Interviewer: Which surface of the target does this binder cover?

Designer: The target is small ribosomal subunit protein bS6 from an Elusimicrobiota bacterium. The binder, a nanobody, covers the start of a helix, the neighbouring strands and nearby loops. All structures and outcomes here are computed, and none comes from an assay.

Interviewer: The target sequence is: MVQFESTFICSPQLPPEKIDEIVERVKKLLAQEKAEITLLQKIGLKKLAYPIKHQREGFYVYLEFSGPPETANLLANLFRVLDGVIRYLTVRAGKKSLSPKSSEEVKTDGQS

The starting nanobody is: EVQLVESGGGLVQAGGSLRLSCVASGIILDEYTLAWYRQPPGNERDWVATIGEDATSYADSVKGRFTVSRDNAKNTLYLQMNSLEPEDTATYYCWDYNRSIWGQGTLVTVSS

Predicted structure:
Amino acid sequence: MVQFESTFICSPQLPPEKIDEIVERVKKLLAQEKAEITLLQKIGLKKLAYPIKHQREGFYVYLEFSGPPETANLLANLFRVLDGVIRYLTVRAGKKSLSPKSSEEVKTDGQS
Amino acid sequence: EVQLVESGGGLVQAGGSLRLSCVASGIILDEYTLAWYRQPPGNERDWVATIGEDATSYADSVKGRFTVSRDNAKNTLYLQMNSLEPEDTATYYCWDYNRSIWGQGTLVTVSS
């Protein structure tokens, strides 16, 4: 079991039910992979450091989970196909995985 | 228990202005992400604007005409609507992203 931190950003233009549906699809995938979510937070609307897909703001969701090593790649595949997810990053957690300052760690997951 | 109550709707002539209020009870607004949605007669709810702690975002159809704001002392979300058009006719709703709750709505009718 490996500890992960994941952040994903949704378009603010999504219907509100769609954001909840995305969160539920993430929970379902992690449960199917026998991963355990230890924290999930709807951070909310924040400014982006630079525009992504013509958006200057995004709805941030943060989670921590433990699971098999392949879980991060499966989660990344889900985010790639979900309409409305404009950015995501999943990294292995350090010893202080609850620290917000570690959310910009080096990407350890494959990119297409 | 959290409740959202919208008010300030009514009949207004095209080109006019109106200010909607959404009063929240049971929460403190300064860290919550809230949104305005609207449901035109016979249609689905459409996103209008979202306000978070330090960011706002607007649908393209209302940019420059509508302004979302928050008064934390009054625990109230506002939507200032200027240059109203007949297509702005709708029931306007508050949405709380954290609790996934709607207000009851307030009707805005814009006449030619």

Numbering runs sequentially along each chain, without an antibody scheme. The first step puts leucine in place of the binder's Ala55 and phenylalanine in place of Asn98. What happens?

Designer: The pair is predicted to be very harmful. Ala55, in CDR2, rests against target Leu45 and Lys46, while Asn98, in CDR3, only grazes target Lys42. The variant has no reliable pose, so crowding by either larger side chain is only a guess.

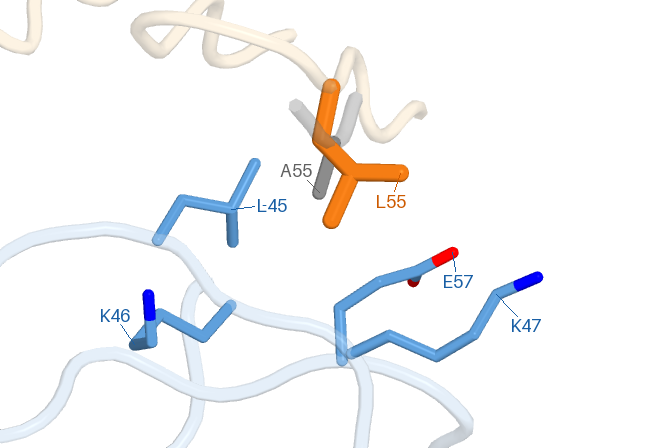
Leucine in place of Ala55 near target Leu45, Lys46 and Glu57, with the old side chain gray, the new one orange and target residues blue. Here and below, any dashes link polar atoms that lie close in one sampled model; the text counts only contacts that most of the models share.

Interviewer: What about serine in place of Tyr97, with leucine in place of Ser100?

Designer: Predicted affinity is lower. In CDR3, Tyr97 lies against target Pro16, Ile19 and Phe59, and Ser100 hydrogen-bonds to target Asp20. The variant cannot be placed with confidence, but it gives up both a ring and that bonding hydroxyl, and either could matter.

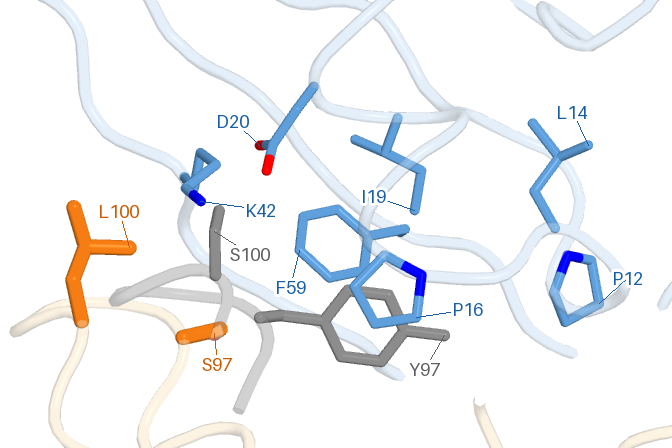
Serine in place of Tyr97 and leucine in place of Ser100, near target Pro16, Ile19, Asp20 and Phe59.

Interviewer: And glutamine in place of Asn98 alone?

Designer: That is predicted to be helpful, and it becomes the running best. Where asparagine only brushes target Lys42, glutamine hydrogen-bonds to it through its own backbone. The longer side chain may let the loop settle differently.

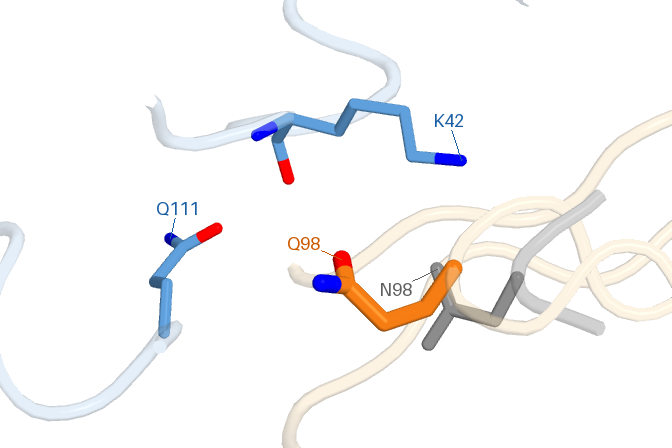
Glutamine in place of Asn98, with target Lys42 and Gln111.

Interviewer: Next come serine in place of Asp54 and glycine in place of Ser100.

Designer: This design is predicted to bind far more weakly. Asp54, in CDR2, sits at the fringe of target Lys46 and Lys47, and Ser100 bonds to target Asp20. No dependable pose emerges. Losing a negative charge near lysines could hurt, as could losing the hydroxyl.

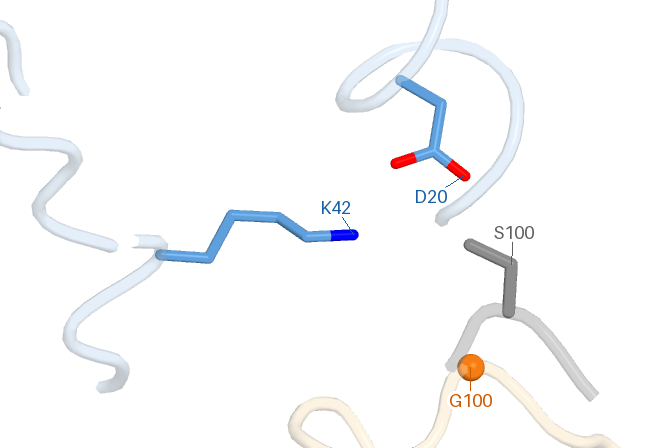
Glycine in place of Ser100, near target Asp20 and Lys42.

Interviewer: Suppose we have glutamine in place of Glu53, glutamate in place of Asp54 and tryptophan in place of Tyr97?

Designer: Predicted affinity is higher, and all three carry forward. Trp97 keeps tyrosine's contacts with target Ile19 and Phe59 and its backbone bond to Lys42. It also lies against target Pro16, Lys42 and Gly44, and hydrogen-bonds to Asp20 and the Pro16 backbone. A broad ring with an NH donor plausibly suits this greasy patch with a polar rim.

The longer Glu54 reaches target Lys47, while Gln53 stays peripheral. In the framework, Tyr37 shifts from target Leu14 and Pro16 to Glu17. No single change can claim the gain.

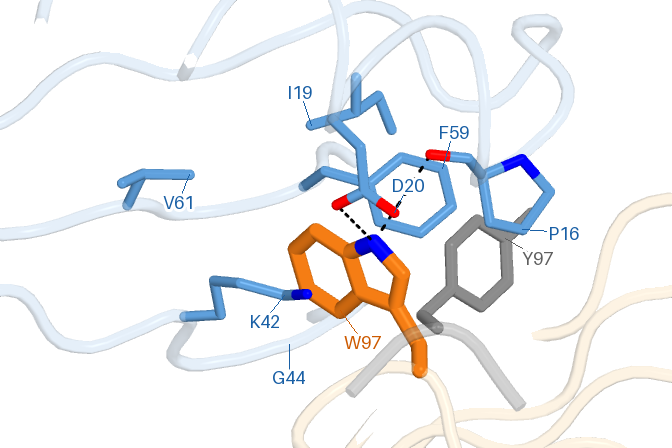
Tryptophan in place of Tyr97, among target Pro16, Ile19, Asp20, Lys42, Gly44 and Phe59.

Interviewer: How does arginine in place of Thr33 fare, with proline in place of Gly52?

Designer: Predicted affinity is much lower. Thr33, in CDR1, hydrogen-bonds to the backbone of target Leu45, and Gly52, in CDR2, lies just beside that leucine. The modelling gives no trustworthy complex. Arginine may be too long for that bond, or proline may distort the loop.

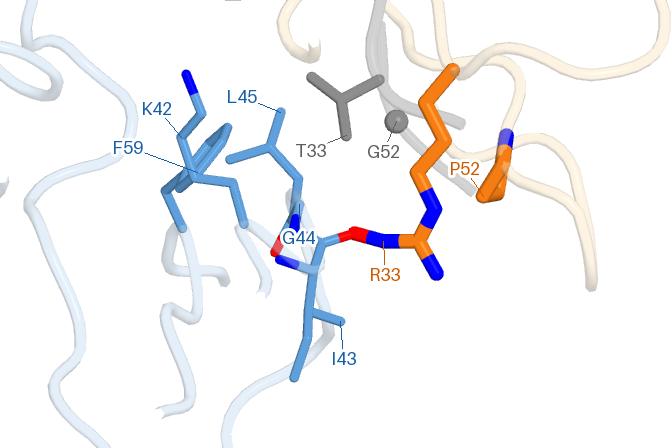
Arginine in place of Thr33 and proline in place of Gly52, near target Gly44, Leu45 and Phe59.

Interviewer: Take serine in place of Thr50, alanine in place of Gly52 and glutamine in place of Ser57.

Designer: These CDR2 changes are predicted to be very harmful together. Thr50 nestles against target Leu45 and Phe59, Gly52 skirts Leu45, and Ser57 bonds to the backbone of target Pro12. The new arrangement is uncertain. Serine lacks threonine's methyl group, and alanine adds one where space may be short.

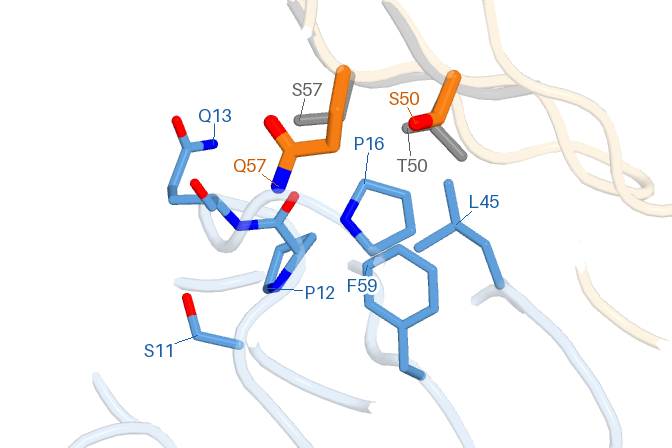
Glutamine in place of Ser57 and serine in place of Thr50, laid onto the earlier design's pose near target Pro12, Leu45 and Phe59.

Interviewer: What of leucine in place of both Thr50 and Trp97?

Designer: Binding is predicted to be much weaker. Both original residues touch target Phe59, but the variant finds no convincing pose. Leucine is hydrophobic, yet cannot match tryptophan's breadth or side-chain hydrogen bonding, and it may be too bulky at position 50.

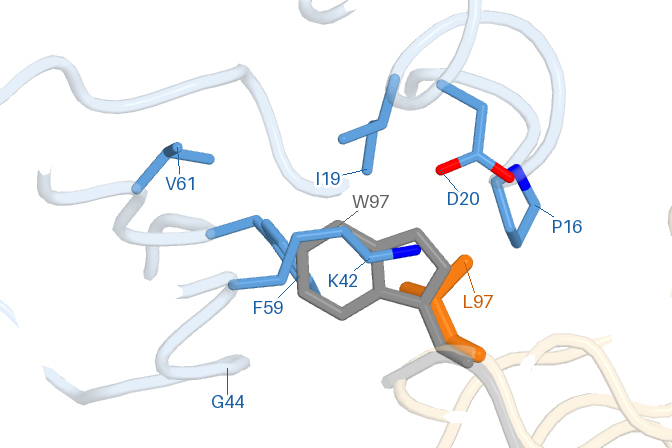
Leucine in place of Trp97, near target Pro16, Ile19, Asp20 and Phe59.

Interviewer: Now asparagine in place of Tyr32, with lysine in place of Trp95?

Designer: This design is predicted to bind more tightly and becomes the running best. Position 32, in CDR1, has no steady target contact either way. In CDR3, Trp95 leans on target Pro16, whereas Lys95 finds no lasting partner. Elsewhere, Tyr37 regains target Pro16, Ala55 meets target Lys46, and Gln53 bonds backbone to backbone with target Leu45. The benefit may be indirect, though a positive charge could also suit target Glu17 and Asp20.

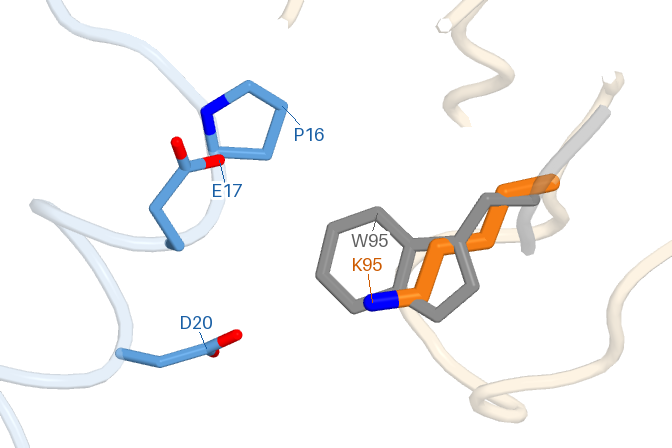
Lysine in place of Trp95, near target Pro16, Glu17 and Asp20.

Interviewer: And arginine in place of Thr56?

Designer: It is predicted to be harmless but brings no gain, so threonine stays. Either side chain at this CDR2 position only skims target Leu45 and Glu57. Gln53 loses its backbone bond to target Leu45, at no apparent cost.

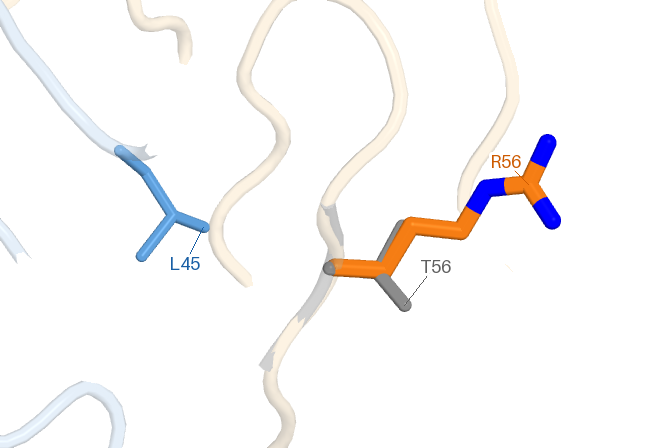
Arginine in place of Thr56, beside target Leu45.

Interviewer: Consider isoleucine in place of Thr33, phenylalanine in place of Ile51 and tryptophan in place of Gly52.

Designer: Predicted affinity is far lower. All three original residues border target Leu45, though only Thr33 bonds to it. With no credible pose, I can only suggest that the missing hydroxyl or the added bulk is responsible.

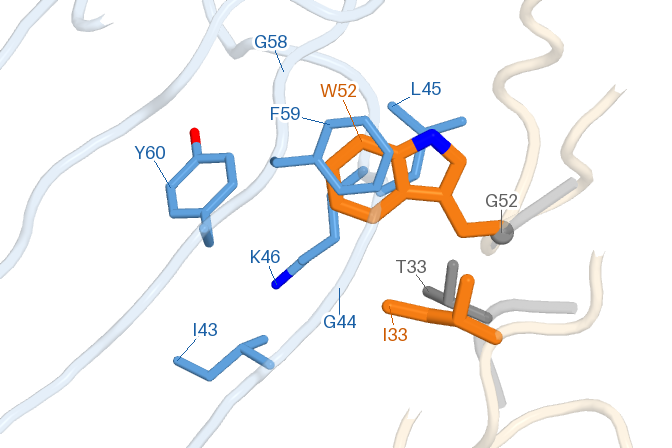
Tryptophan in place of Gly52 and isoleucine in place of Thr33, laid onto the earlier design's pose near target Gly44, Leu45 and Lys46.

Interviewer: What does glutamine in place of Trp97 do?

Designer: That one change is predicted to be very harmful. Trp97 spans the target from Pro16 and Asp20 on the helix to Lys42, Gly44 and Phe59 on the strands, and its replacement leaves the pose unresolved. Glutamine can donate hydrogen bonds too, which suggests that the ring's broad surface matters.

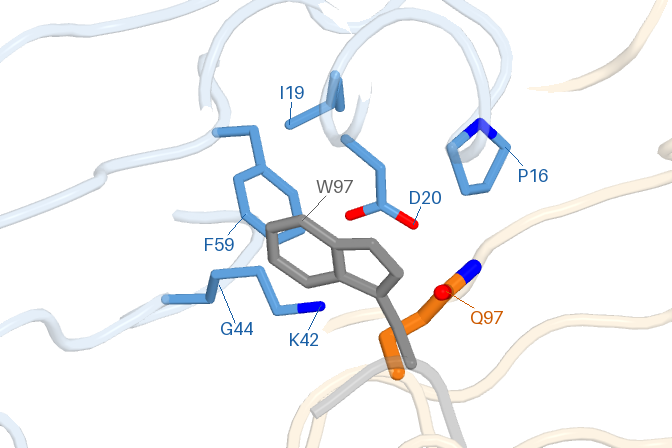
Glutamine in place of Trp97, near target Pro16, Ile19, Asp20, Lys42 and Phe59.

Interviewer: How about tyrosine in place of Gly52, arginine in place of Ala55 and tyrosine in place of Trp97?

Designer: This one is predicted to bind far more weakly. Gly52 borders target Leu45, Ala55 fits against target Leu45, Lys46 and Glu57, and Trp97 bridges helix and strands. The variant's position is unclear. Tyr97 supports a pose in earlier designs, so I suspect the CDR2 bulk, although the smaller ring may contribute.

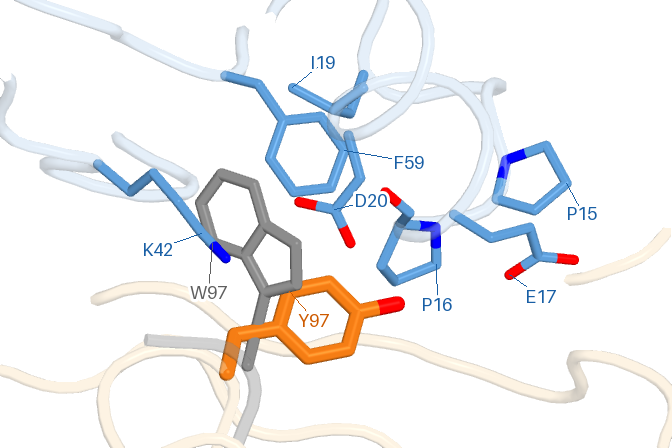
Tyrosine in place of Trp97, laid onto the earlier design's pose near target Pro16, Ile19, Asp20 and Phe59.

Interviewer: Then asparagine in place of Ile51, with glutamate in place of Gly52?

Designer: Predicted affinity is again much lower. The original residues hardly touch target Leu45 and the variant has no firm pose, so contacts explain little. Glycine may allow a loop shape or close approach that other residues cannot, but it is never changed alone.

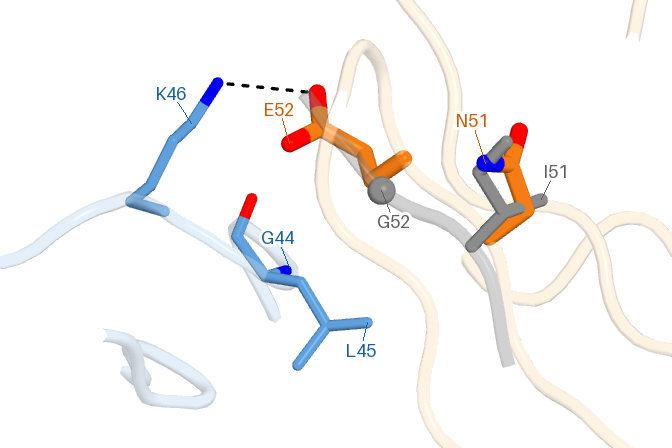
Glutamate in place of Gly52 and asparagine in place of Ile51, near target Gly44, Leu45 and Lys46.

Interviewer: What about glutamine in place of Ser57 by itself?

Designer: It is predicted to be harmful. Glutamine still touches target Pro12, but trades serine's bond to that backbone for one to target Glu57. Lys95 gains a salt bridge with target Asp20, while Ala55 loses target Lys46. The new polar contacts apparently fail to compensate.

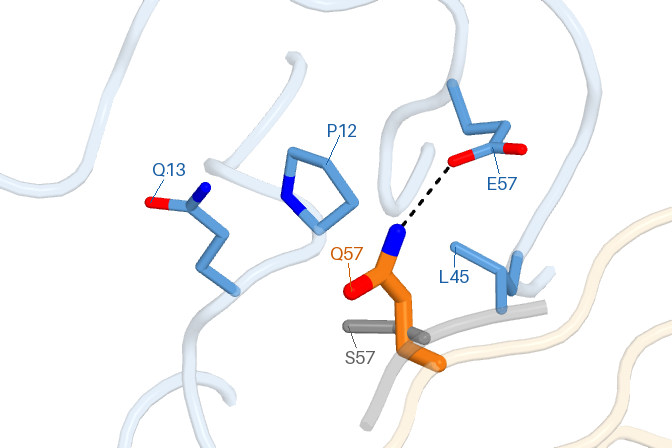
Glutamine in place of Ser57, near target Pro12, Leu45 and Glu57.

Interviewer: And phenylalanine in place of Ser57?

Designer: Predicted affinity is higher, making this the running best. Phenylalanine also gives up the backbone bond, but lies against target Pro12, Leu45 and Glu57, so covering nonpolar surface seems to repay the loss. Gln53 moves from target Leu45 to Lys46 and Lys47, bonding to the latter's backbone, and Ala55 leaves target Leu45 and Lys46.

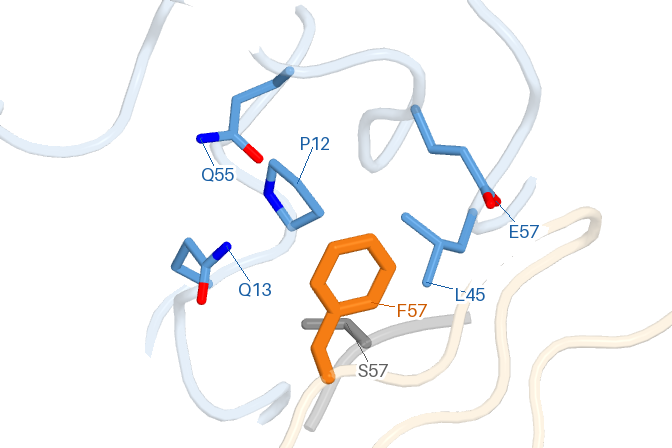
Phenylalanine in place of Ser57, near target Pro12, Leu45 and Glu57.

Interviewer: What happens with isoleucine in place of Glu31?

Designer: It is predicted to be very harmful. Glu31, in CDR1, only grazes target Lys46, and isoleucine makes no steady contact. Phe57 loses target Glu57, while Gln98 gains a bond to the target Lys42 backbone. These shifts hardly explain so large a drop, though longer-range attraction to the target's lysines may be lost.

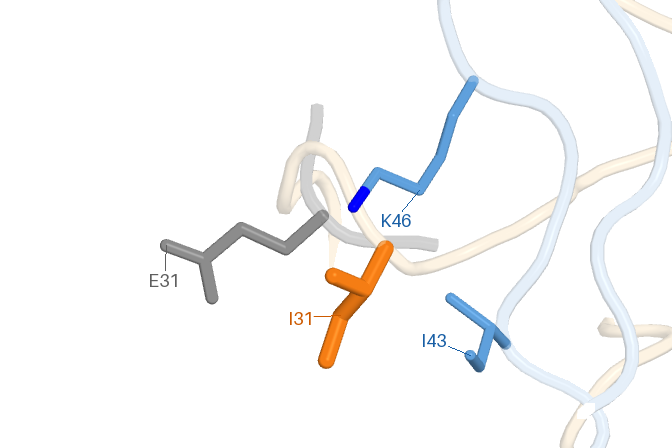
Isoleucine in place of Glu31, near target Ile43 and Lys46.

Interviewer: Which design comes out best overall?

Designer: The one carrying Asn32, Gln53, Glu54, Phe57, Lys95, Trp97 and Gln98. It is predicted to bind far more tightly than the start, with a confidently modelled interface.

Its sequence is: EVQLVESGGGLVQAGGSLRLSCVASGIILDENTLAWYRQPPGNERDWVATIGQEATFYADSVKGRFTVSRDNAKNTLYLQMNSLEPEDTATYYCKDWQRSIWGQGTLVTVSS

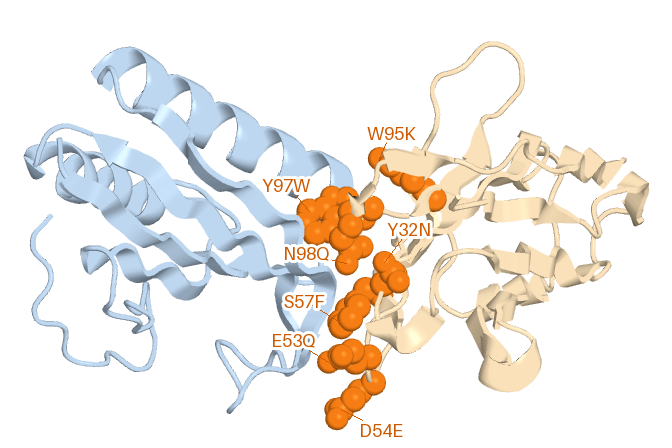
The whole final complex, with the target pale blue, the binder pale orange and side chains that differ from the start as orange spheres.

Interviewer: So what does this target want from a binder?

Designer: The predictions favor aromatic rings at two sites: Trp97 across target Pro16, Ile19 and Phe59, and Phe57 against target Pro12 and Leu45. Compact Thr33 and Thr50 sit against target Leu45, Gln98 bonds to the target Ile43 backbone, and framework Tyr37 and Trp47 cover the start of the helix.

Around these, they favor complementary charge. In the final model, Glu54 forms salt bridges with target Lys47 and Arg56, and Lys95 with target Glu17. Glu31 is worth keeping despite its slight contact.

They disfavor glutamine at binder position 57 or 97 and isoleucine at 31. Replacing Thr33, Thr50, Gly52 or Ser100, or enlarging Ala55, also looks risky, though that evidence comes only from combined changes.